# Nanobody substitutions against Shewanella FliT

The target is FliT, the flagella biosynthesis chaperone for FliD, from Shewanella.

Target sequence: MDYSLAEINDINSKLMFIIDKIEKSKPEDEVVSDLVSELHLLTKTRQKLLHALVSDTNFTDREVLEQQFDLTQTLIKQSRKIMDFRQSLLQAGNTTKRQINVYKAIDSNR

Starting nanobody (VHH), numbered sequentially along the chain: QVQLVESGGALVQPGGSLRLSCAASGFTVSTSVMRWYRQAPGKEREWVATILGKGSYTAYEDSVKGRFTISRDDARNTVYLQMNSLKPEDTAVYYCAKGDQIGPSPQGVDSWGQGTQVTVSS

Predicted complex (target, then binder):
């Protein structure tokens, strides 16, 4: 008997917990890097299990698959928001350095 | 322009049932992550249940599983919480919430309702 749906539901609960911990943490905390890595791993594992479930000819509950698809879309959006926020902090730092360097080059020369 | 209006809170005896309603305006409930939270006196606001997507994916906090049911009427743009087998520890102000996140943290909520009081008196 294939228990892939039970594993998917267990992963869904872990993902909610991890996202909650990320949201409660400061973005610069060292633990957030580990949490984001675990988020990525669990999301990949979840997708692999869903693909297997869709391919299982003995699994015919379309309503469950639609519910999991809706959750997948929400997880993708939320994972992107987490990644975009962390990337924007890095980009803001880089932009500040470029602006300072441009002013220094102009001021020092001619 | 986003509004969430909860109703249906009441005083009930242990073992009783209630249905809470959350009438939404200014957005479509089926394209948002809709959640119920509750806040007991002196405690933090706690996640209760989530409904999302046109297929109505639902999730529940462990202590309410099997007793509470979140549902939605898309034609009325309204979210419900059916509460059965109520216990004194379910006493709280219940809040409807709109967001885009599936995590239980209230920090991810875009909009809150005003709340509706549920009191379970033993």
């Amino acid at each position: 008997m294939d228990y892939s749906l039970a594993e998917i539901n267990d992963i869904n609960s872990k993902l909610m917990f991890i996202i909650d911990k990320i949201e409660k943490s400061k973005p610069e905390d060292e633990v957030v890097s580990d949490l984001v890595s675990e988020l990525h791993l669990l999301t990949k594992t979840r997708q692999k299990l869903l693909h297997a479930l869709v391919s299982d000819t003995n699994f015919t509950d379309r309503e469950v698959l639609e519910q999991q698809f809706d959750l997948t879309q929400t997880l993708i959006k939320q994972s992107r928001k987490i990644m975009d926020f962390r990337q924007s902090l890095l980009q803001a730092g880089n932009t500040t350095k470029r602006q300072i360097n441009v002013y220094k080059a102009i001021d020092s020369n001619r | 322009q986003v509004q969430l209006v909860e109703s249906g809170g009441a005083l009930v005896q242990p073992g009783g049932s209630l249905r809470l309603s959350c009438a939404a305006s200014g957005f479509t409930v089926s394209t948002s992550v809709m959640r119920w939270y509750r806040q007991a006196p002196g405690k933090e606001r706690e996640w209760v249940a989530t409904i999302l997507g046109k297929g109505s994916y639902t999730a529940y906090e462990d202590s309410v599983k099997g007793r509470f049911t979140i549902s939605r009427d898309d034609a009325r743009n309204t979210v419900y919480l059916q509460m059965n087998s109520l216990k004194p520890e379910d006493t709280a102000v219940y809040y409807c919430a709109k967001g885009d996140q599936i995590g239980p943290s209230p920090q991810g909520v875009d909009s809150w309702g005003q709340g509706t009081q549920v009191t379970v008196s033993s």

All structures and binding effects here are computed, so however plausible, they remain unmeasured predictions.

## Round 1: p.Ala59Gly

With p.Ala59Gly in place, the binder is predicted to fall far short of the starting design, which stays as the baseline. Ala59, in CDR2, only grazes target Met16, and the glycine variant has no reliable pose. So faint a contact hardly explains the loss; glycine's extra flexibility may also unsettle the backbone.

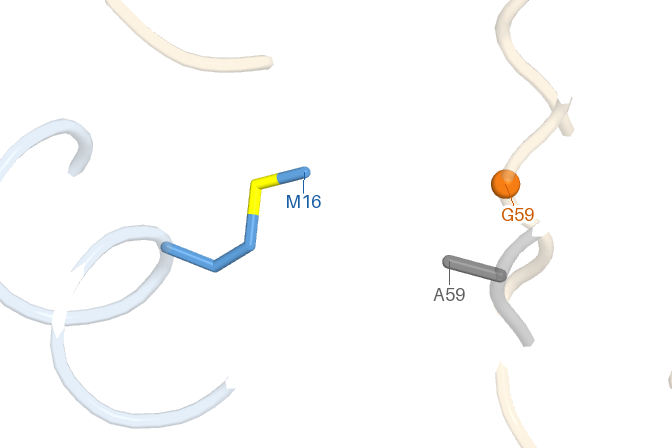
The p.Ala59Gly site beside target Met16, with the old side chain in gray, the new residue in orange and the target in blue. In every panel, a dashed line is a polar contact in that particular model; some don't hold up in repeat predictions, and the text doesn't count them.

## Round 2: p.Tyr57Ala

The computed affinity of the p.Tyr57Ala variant comes out far behind the baseline. Tyr57 in CDR2 lies against target Gln67 and Leu71, whereas the alanine variant cannot be placed with confidence. A methyl group probably cannot cover the surface that the ring does.

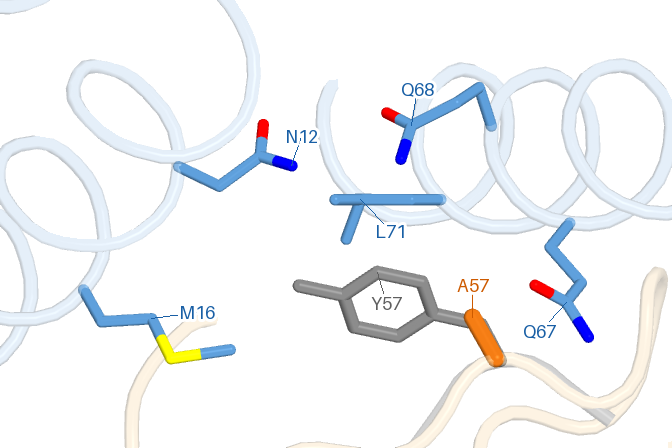
The p.Tyr57Ala variant laid onto the baseline pose, near target Asn12, Met16, Gln67, Gln68 and Leu71.

## Round 3: p.Gln101Ser

If the binder takes on p.Gln101Ser, its engagement with the target is expected to be greatly enhanced, and this variant becomes the baseline. Gln101 in CDR3 hydrogen-bonds to target Glu23 and rests against target Gln78; serine hydrogen-bonds to both. Nearby, binder Ile102 gains packing with target Met16, while binder Ser105 loses its packing with Glu23. The short hydroxyl side chain may bridge the two polar partners with less flexibility to give up than glutamine.

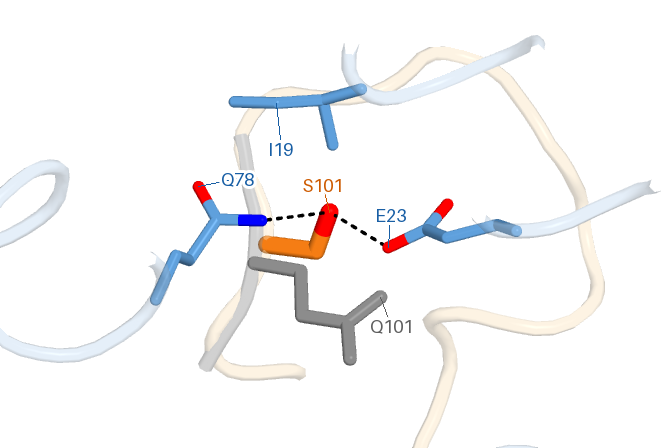
The p.Gln101Ser site with target Ile19, Glu23 and Gln78.

## Round 4: p.Leu52Tyr

With p.Leu52Tyr in place, the modelled binder underperforms the baseline by a wide margin. Leu52 in CDR2 sits against target Asp70 and Leu71, and no dependable pose emerges with tyrosine. The long, rigid ring plausibly fits poorly where leucine meets the helix.

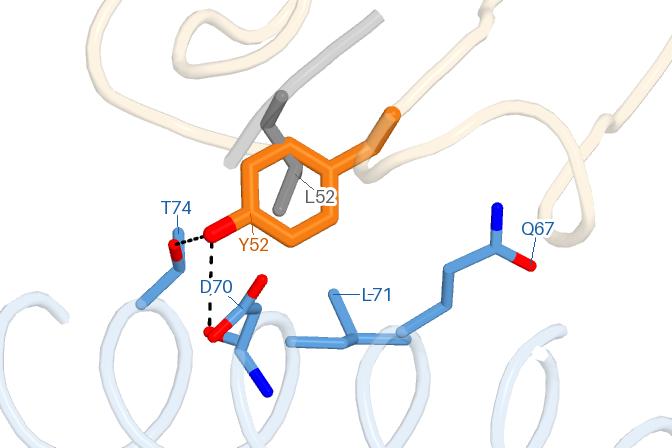
The p.Leu52Tyr site with target Gln67, Asp70, Leu71 and Thr74.

## Round 5: p.Leu52His

Set against the baseline, the predicted affinity of the p.Leu52His variant comes out far behind. Leucine's packing with target Asp70 and Leu71 again gives way to an uncertain pose. Histidine is smaller than tyrosine but also flat and partly polar, which suggests that shape and aliphatic character matter here.

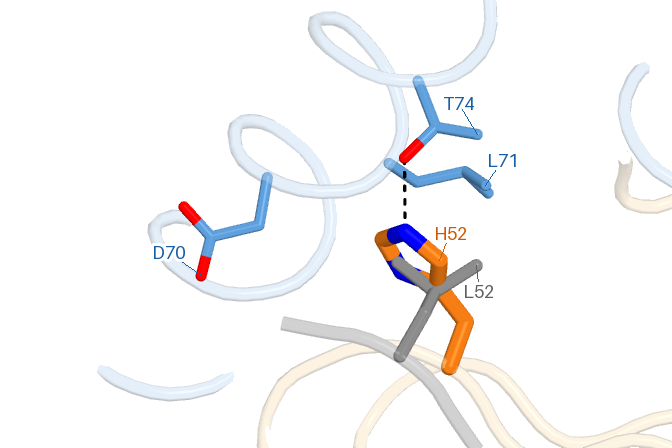
The p.Leu52His site with target Asp70, Leu71 and Thr74.

## Round 6: p.Tyr57Asn

If the binder takes on p.Tyr57Asn, its engagement is predicted to be severely impaired. The ring that covers target Gln67 and Leu71 is gone, and the complex is no longer modelled with confidence. Asparagine could in principle hydrogen-bond to glutamine, but it is probably too short and polar to cover the leucine.

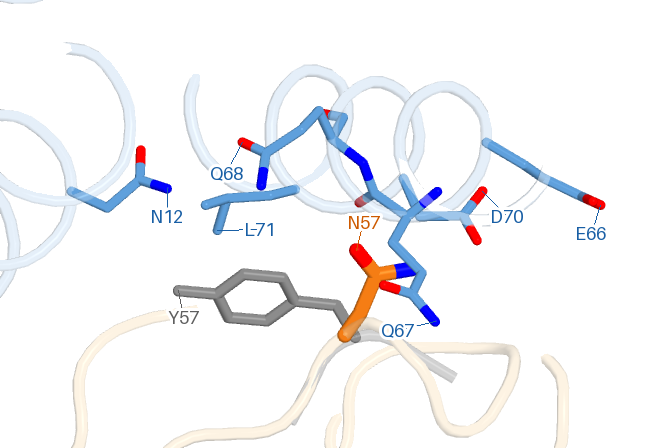
The p.Tyr57Asn variant laid onto the baseline pose, near target residues including Gln67, Asp70 and Leu71.

## Round 7: p.Tyr57Arg

With p.Tyr57Arg in place, the nanobody is expected to bind far more weakly than the baseline. No trustworthy arrangement replaces tyrosine's contacts with target Gln67 and Leu71. Arginine has ample reach but is flexible and charged, so length alone seems insufficient. Alongside alanine and asparagine, it points to a need for a broad aromatic face, and Tyr57 stays.

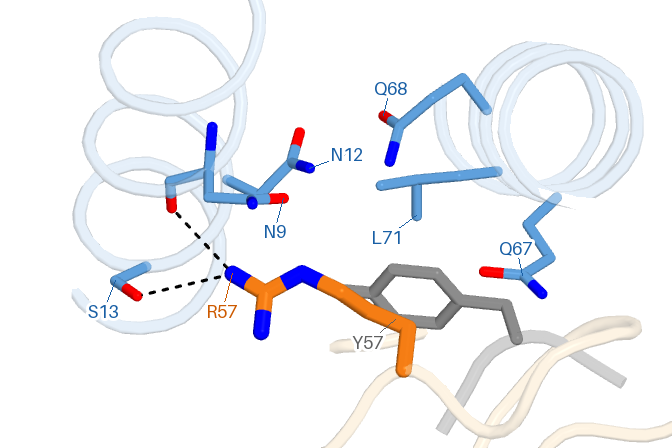
The p.Tyr57Arg site with target residues including Asn12, Gln67, Gln68 and Leu71.

## Round 8: p.Ser56Val

The modelled affinity of the p.Ser56Val variant comes out behind the baseline. At this CDR2 position, serine and valine alike only brush target Gln67 and Asp70, so the contacts do not explain the drop. A side chain branched next to the backbone may suit the loop less well.

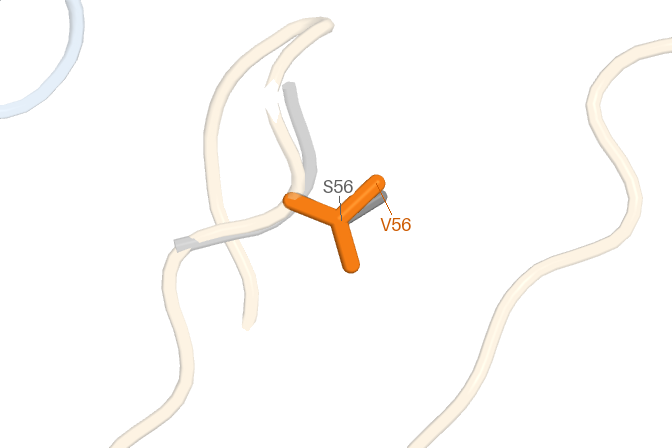
The p.Ser56Val site, with no target residue close enough to be drawn.

## Round 9: p.Ala59Val

If the binder takes on p.Ala59Val, its predicted engagement is enhanced, and the substitution joins the baseline. Where alanine just reaches target Met16, valine packs against it. The two added methyl groups are a natural match for methionine's nonpolar side chain and probably account for the gain. It comes even though binder Ile102 loses packing with target Ile19, Thr74 and Leu75.

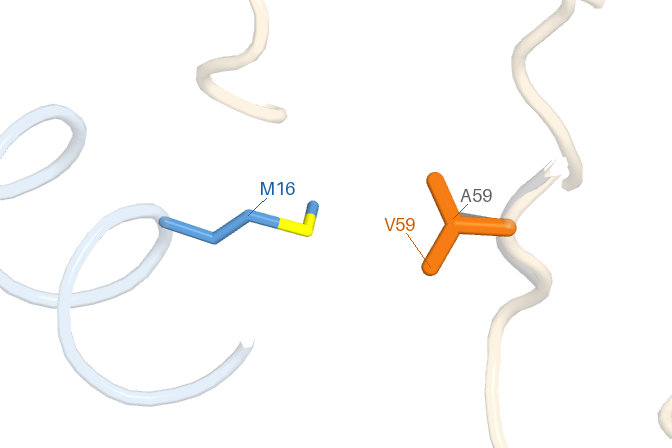
The p.Ala59Val site with target Met16.

## Round 10: p.Leu52Ile

With p.Leu52Ile in place, the binder is predicted to underperform the baseline. Leucine contacts both Asp70 and Leu71 on the target, while isoleucine keeps only Asp70. The two side chains are isomers, so the likely cause is the shifted branch point, which costs the hydrophobic contact with Leu71.

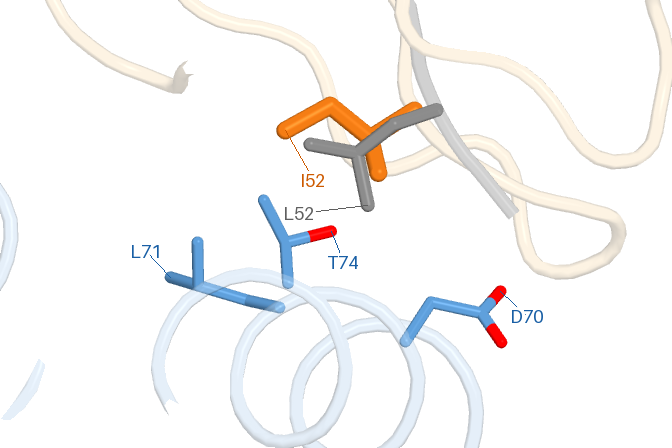
The p.Leu52Ile site with target Asp70, Leu71 and Thr74.

## Round 11: p.Ser105Tyr

The computed affinity of the p.Ser105Tyr variant trails the baseline. Ser105 in CDR3 skims target Asp20, Glu23 and Lys24, and tyrosine settles against the last two. The added contact brings no benefit, perhaps because it shields charged groups from water without supplying a compensating partner.

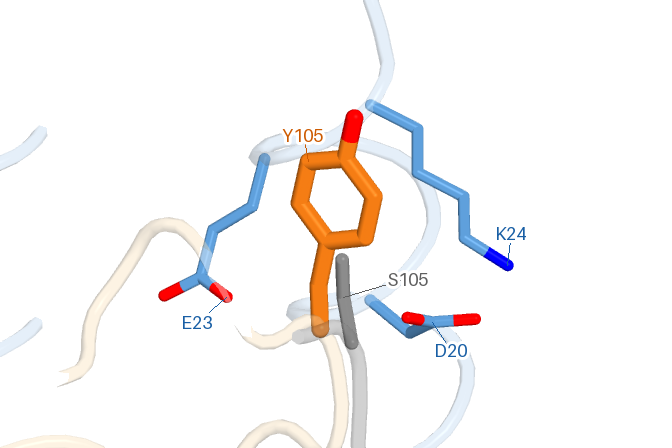
The p.Ser105Tyr site with target Asp20, Glu23 and Lys24.

## Round 12: p.Ser101Ile

If the binder takes on p.Ser101Ile, its engagement is expected to be greatly impaired. Serine hydrogen-bonds to target Glu23 and Gln78, whereas the isoleucine variant finds no convincing pose. Isoleucine's side chain can form neither bond and probably pushes nonpolar bulk into a polar site.

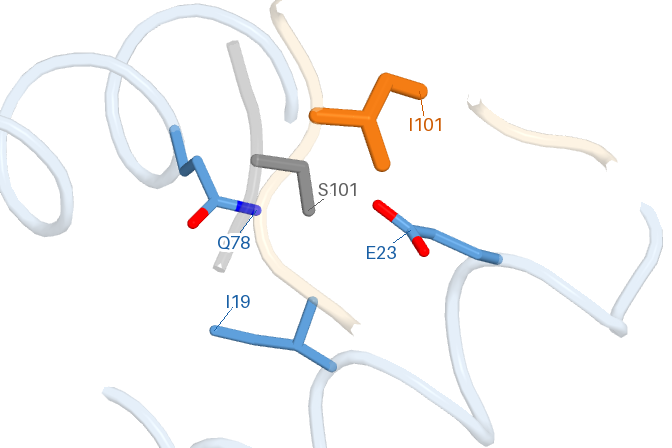
The p.Ser101Ile variant laid onto the baseline pose, near target Ile19, Glu23 and Gln78.

## Round 13: p.Ile102Pro

With p.Ile102Pro in place, modelled binding is weaker than the baseline's. Ile102 in CDR3 packs against target Met16 and Leu71, and its backbone hydrogen-bonds to target Gln78. Proline instead rests on target Ile19, Thr74 and Gln78, without that bond. Binder Ser101 also loses its bond to Gln78, and binder framework residue Trp47 loses its packing with Met16. Proline restricts the backbone and lacks an amide hydrogen, so it may reshape the loop and disturb these other contacts.

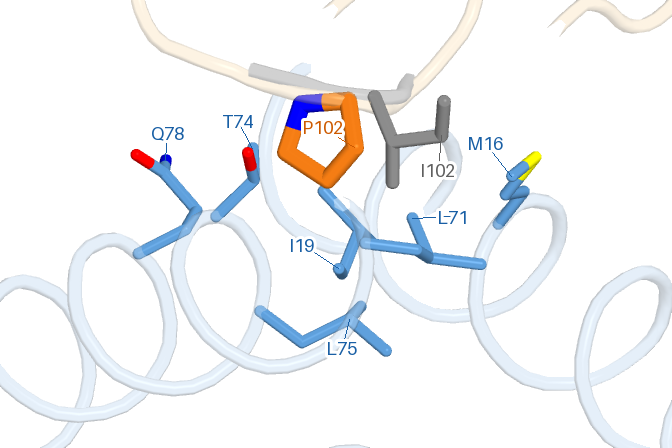
The p.Ile102Pro site with target Met16, Ile19, Leu71, Thr74, Leu75 and Gln78.

## Round 14: p.Gly55Tyr

The predicted affinity of the p.Gly55Tyr variant comes out ahead, making it the new baseline. Gly55 in CDR2 hydrogen-bonds through its backbone to target Gln67 and Asp70. Tyrosine keeps those bonds and adds packing against target Glu66, Gln67 and Asp70. The ring probably helps by covering more of the helix while the backbone stays anchored.

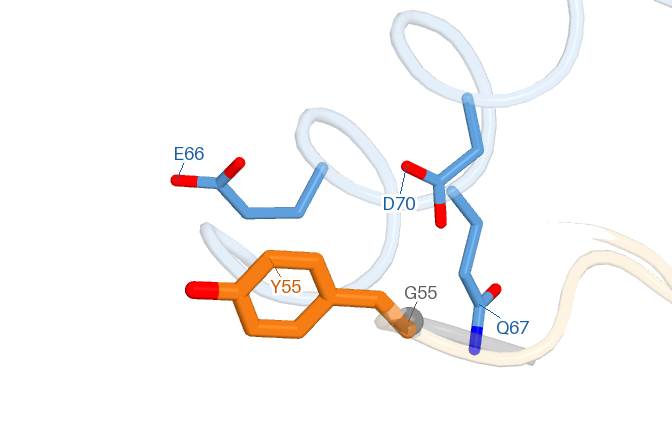
The p.Gly55Tyr site with target Glu66, Gln67 and Asp70.

## Round 15: p.Lys54Tyr

If the binder takes on p.Lys54Tyr, its computed engagement is roughly preserved, and the baseline keeps lysine. Either residue at this CDR2 position hydrogen-bonds to target Asp70 through the backbone. Lysine forms no salt bridge there in the model, which may be why its charge seems dispensable.

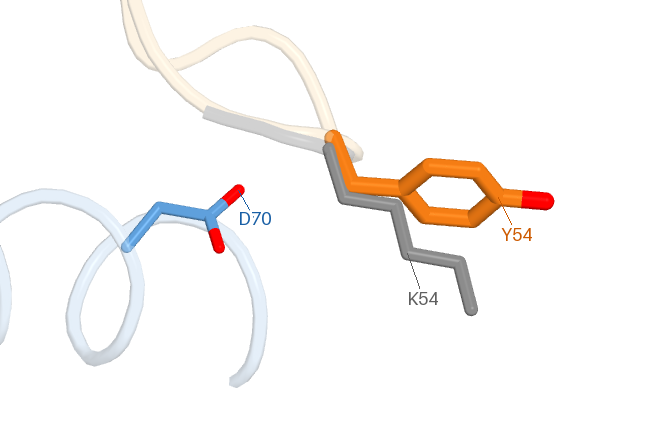
The p.Lys54Tyr site with target Asp70.

## Round 16: p.Pro104Tyr

With p.Pro104Tyr in place, the binder is predicted to roughly match the baseline, so proline stays. Both residues lie against target Met16 and Asp20 from CDR3, and in the variant binder Ser101 adds packing with target Gln78. Proline may already supply most of the useful contact, leaving little for a larger ring to add.

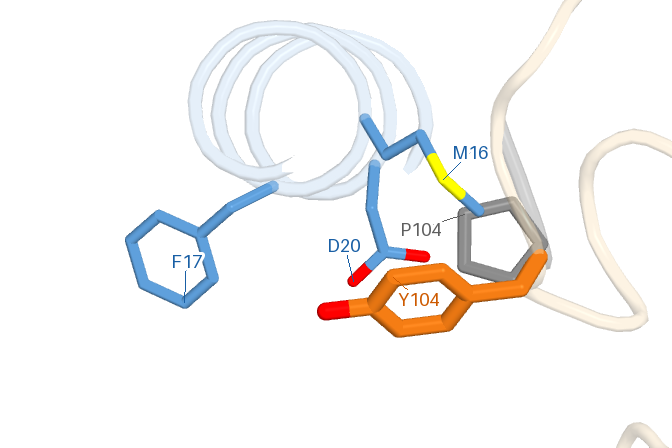
The p.Pro104Tyr site with target Met16, Phe17 and Asp20.

## Round 17: p.Ser105Leu

The modelled affinity of the p.Ser105Leu variant comes out far behind the baseline. Serine makes only glancing contact with target Asp20, Glu23 and Lys24; leucine presses on Asp20 and Lys24 and gains a backbone hydrogen bond to Asp20. The cost of placing a wholly nonpolar side chain among charges probably outweighs these contacts. That would also fit the smaller loss with the partly polar tyrosine.

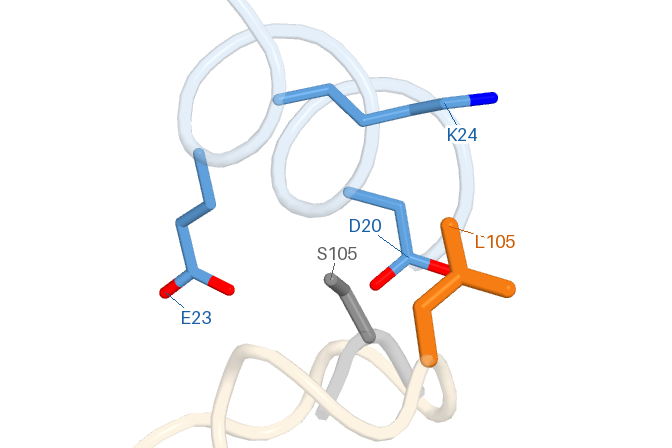
The p.Ser105Leu site with target Asp20, Glu23 and Lys24.

## Round 18: p.Tyr55Phe

If the binder takes on p.Tyr55Phe, its engagement is expected to stay about the same, and tyrosine is retained. Phenylalanine reproduces the packing with target Glu66, Gln67 and Asp70, along with the backbone bonds to the last two. The benefit at this position therefore seems to come from the ring, with little from the hydroxyl.

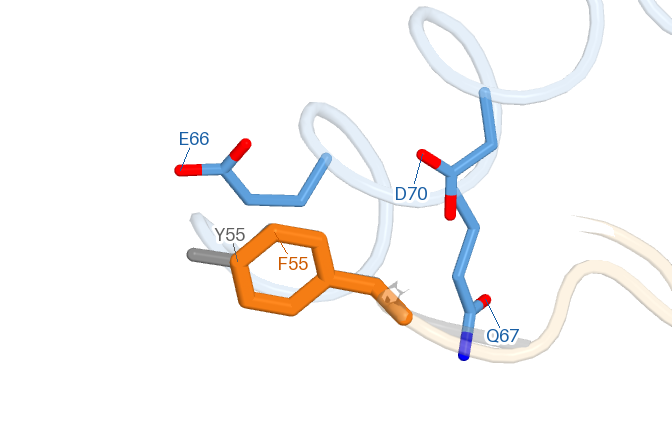
The p.Tyr55Phe site with target Glu66, Gln67 and Asp70.

## The design with p.Gly55Tyr, p.Ala59Val and p.Gln101Ser

The best design in the series carries these three substitutions and is predicted to bind far better than the starting nanobody, with a confidently modelled interface.

Final sequence: QVQLVESGGALVQPGGSLRLSCAASGFTVSTSVMRWYRQAPGKEREWVATILGKYSYTVYEDSVKGRFTISRDDARNTVYLQMNSLKPEDTAVYYCAKGDSIGPSPQGVDSWGQGTQVTVSS

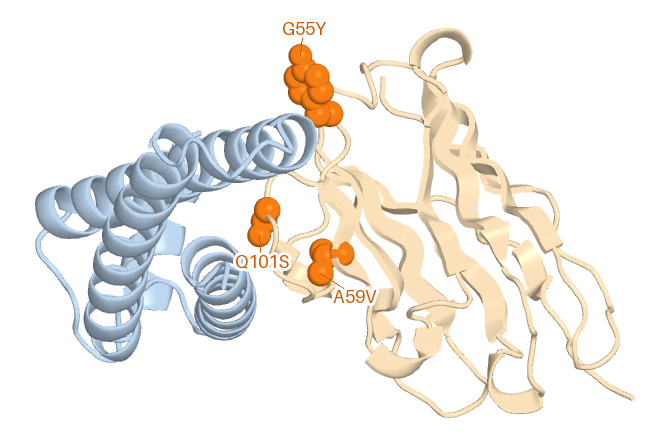
The whole final complex, with the target in pale blue, the binder in pale orange and the side chains that differ from the start as orange spheres.

## What FliT wants from a binder

Along the helical stretch from target Glu66 to Thr74, the predictions favor close packing by CDR2. Binder Leu52 and Tyr57 both meet target Leu71, and every replacement tried at either position lowers predicted binding. At binder position 55 they favor an aromatic ring, tyrosine or phenylalanine, with the backbone at positions 54 and 55 supplying hydrogen bonds.

Around target Met16, they favor nonpolar contact. Valine at binder position 59 outranks alanine, which outranks glycine, and binder Trp47, Ile102 and Pro104 complete the cluster. Target Glu23 and Gln78 are best served by a small hydrogen-bonding side chain, serine, at binder position 101. Binder Asp100 forms a salt bridge with target Lys81, although no variant tests its contribution.

In the binder, the predictions argue against bulky hydrophobic residues at positions 101 and 105, proline at 102 and valine at 56, while tyrosine at 54 or 104 makes little difference. Beside the charged patch of target Asp20, Glu23 and Lys24, they prefer a lightly touching serine to either larger residue tried, even though those make more contact.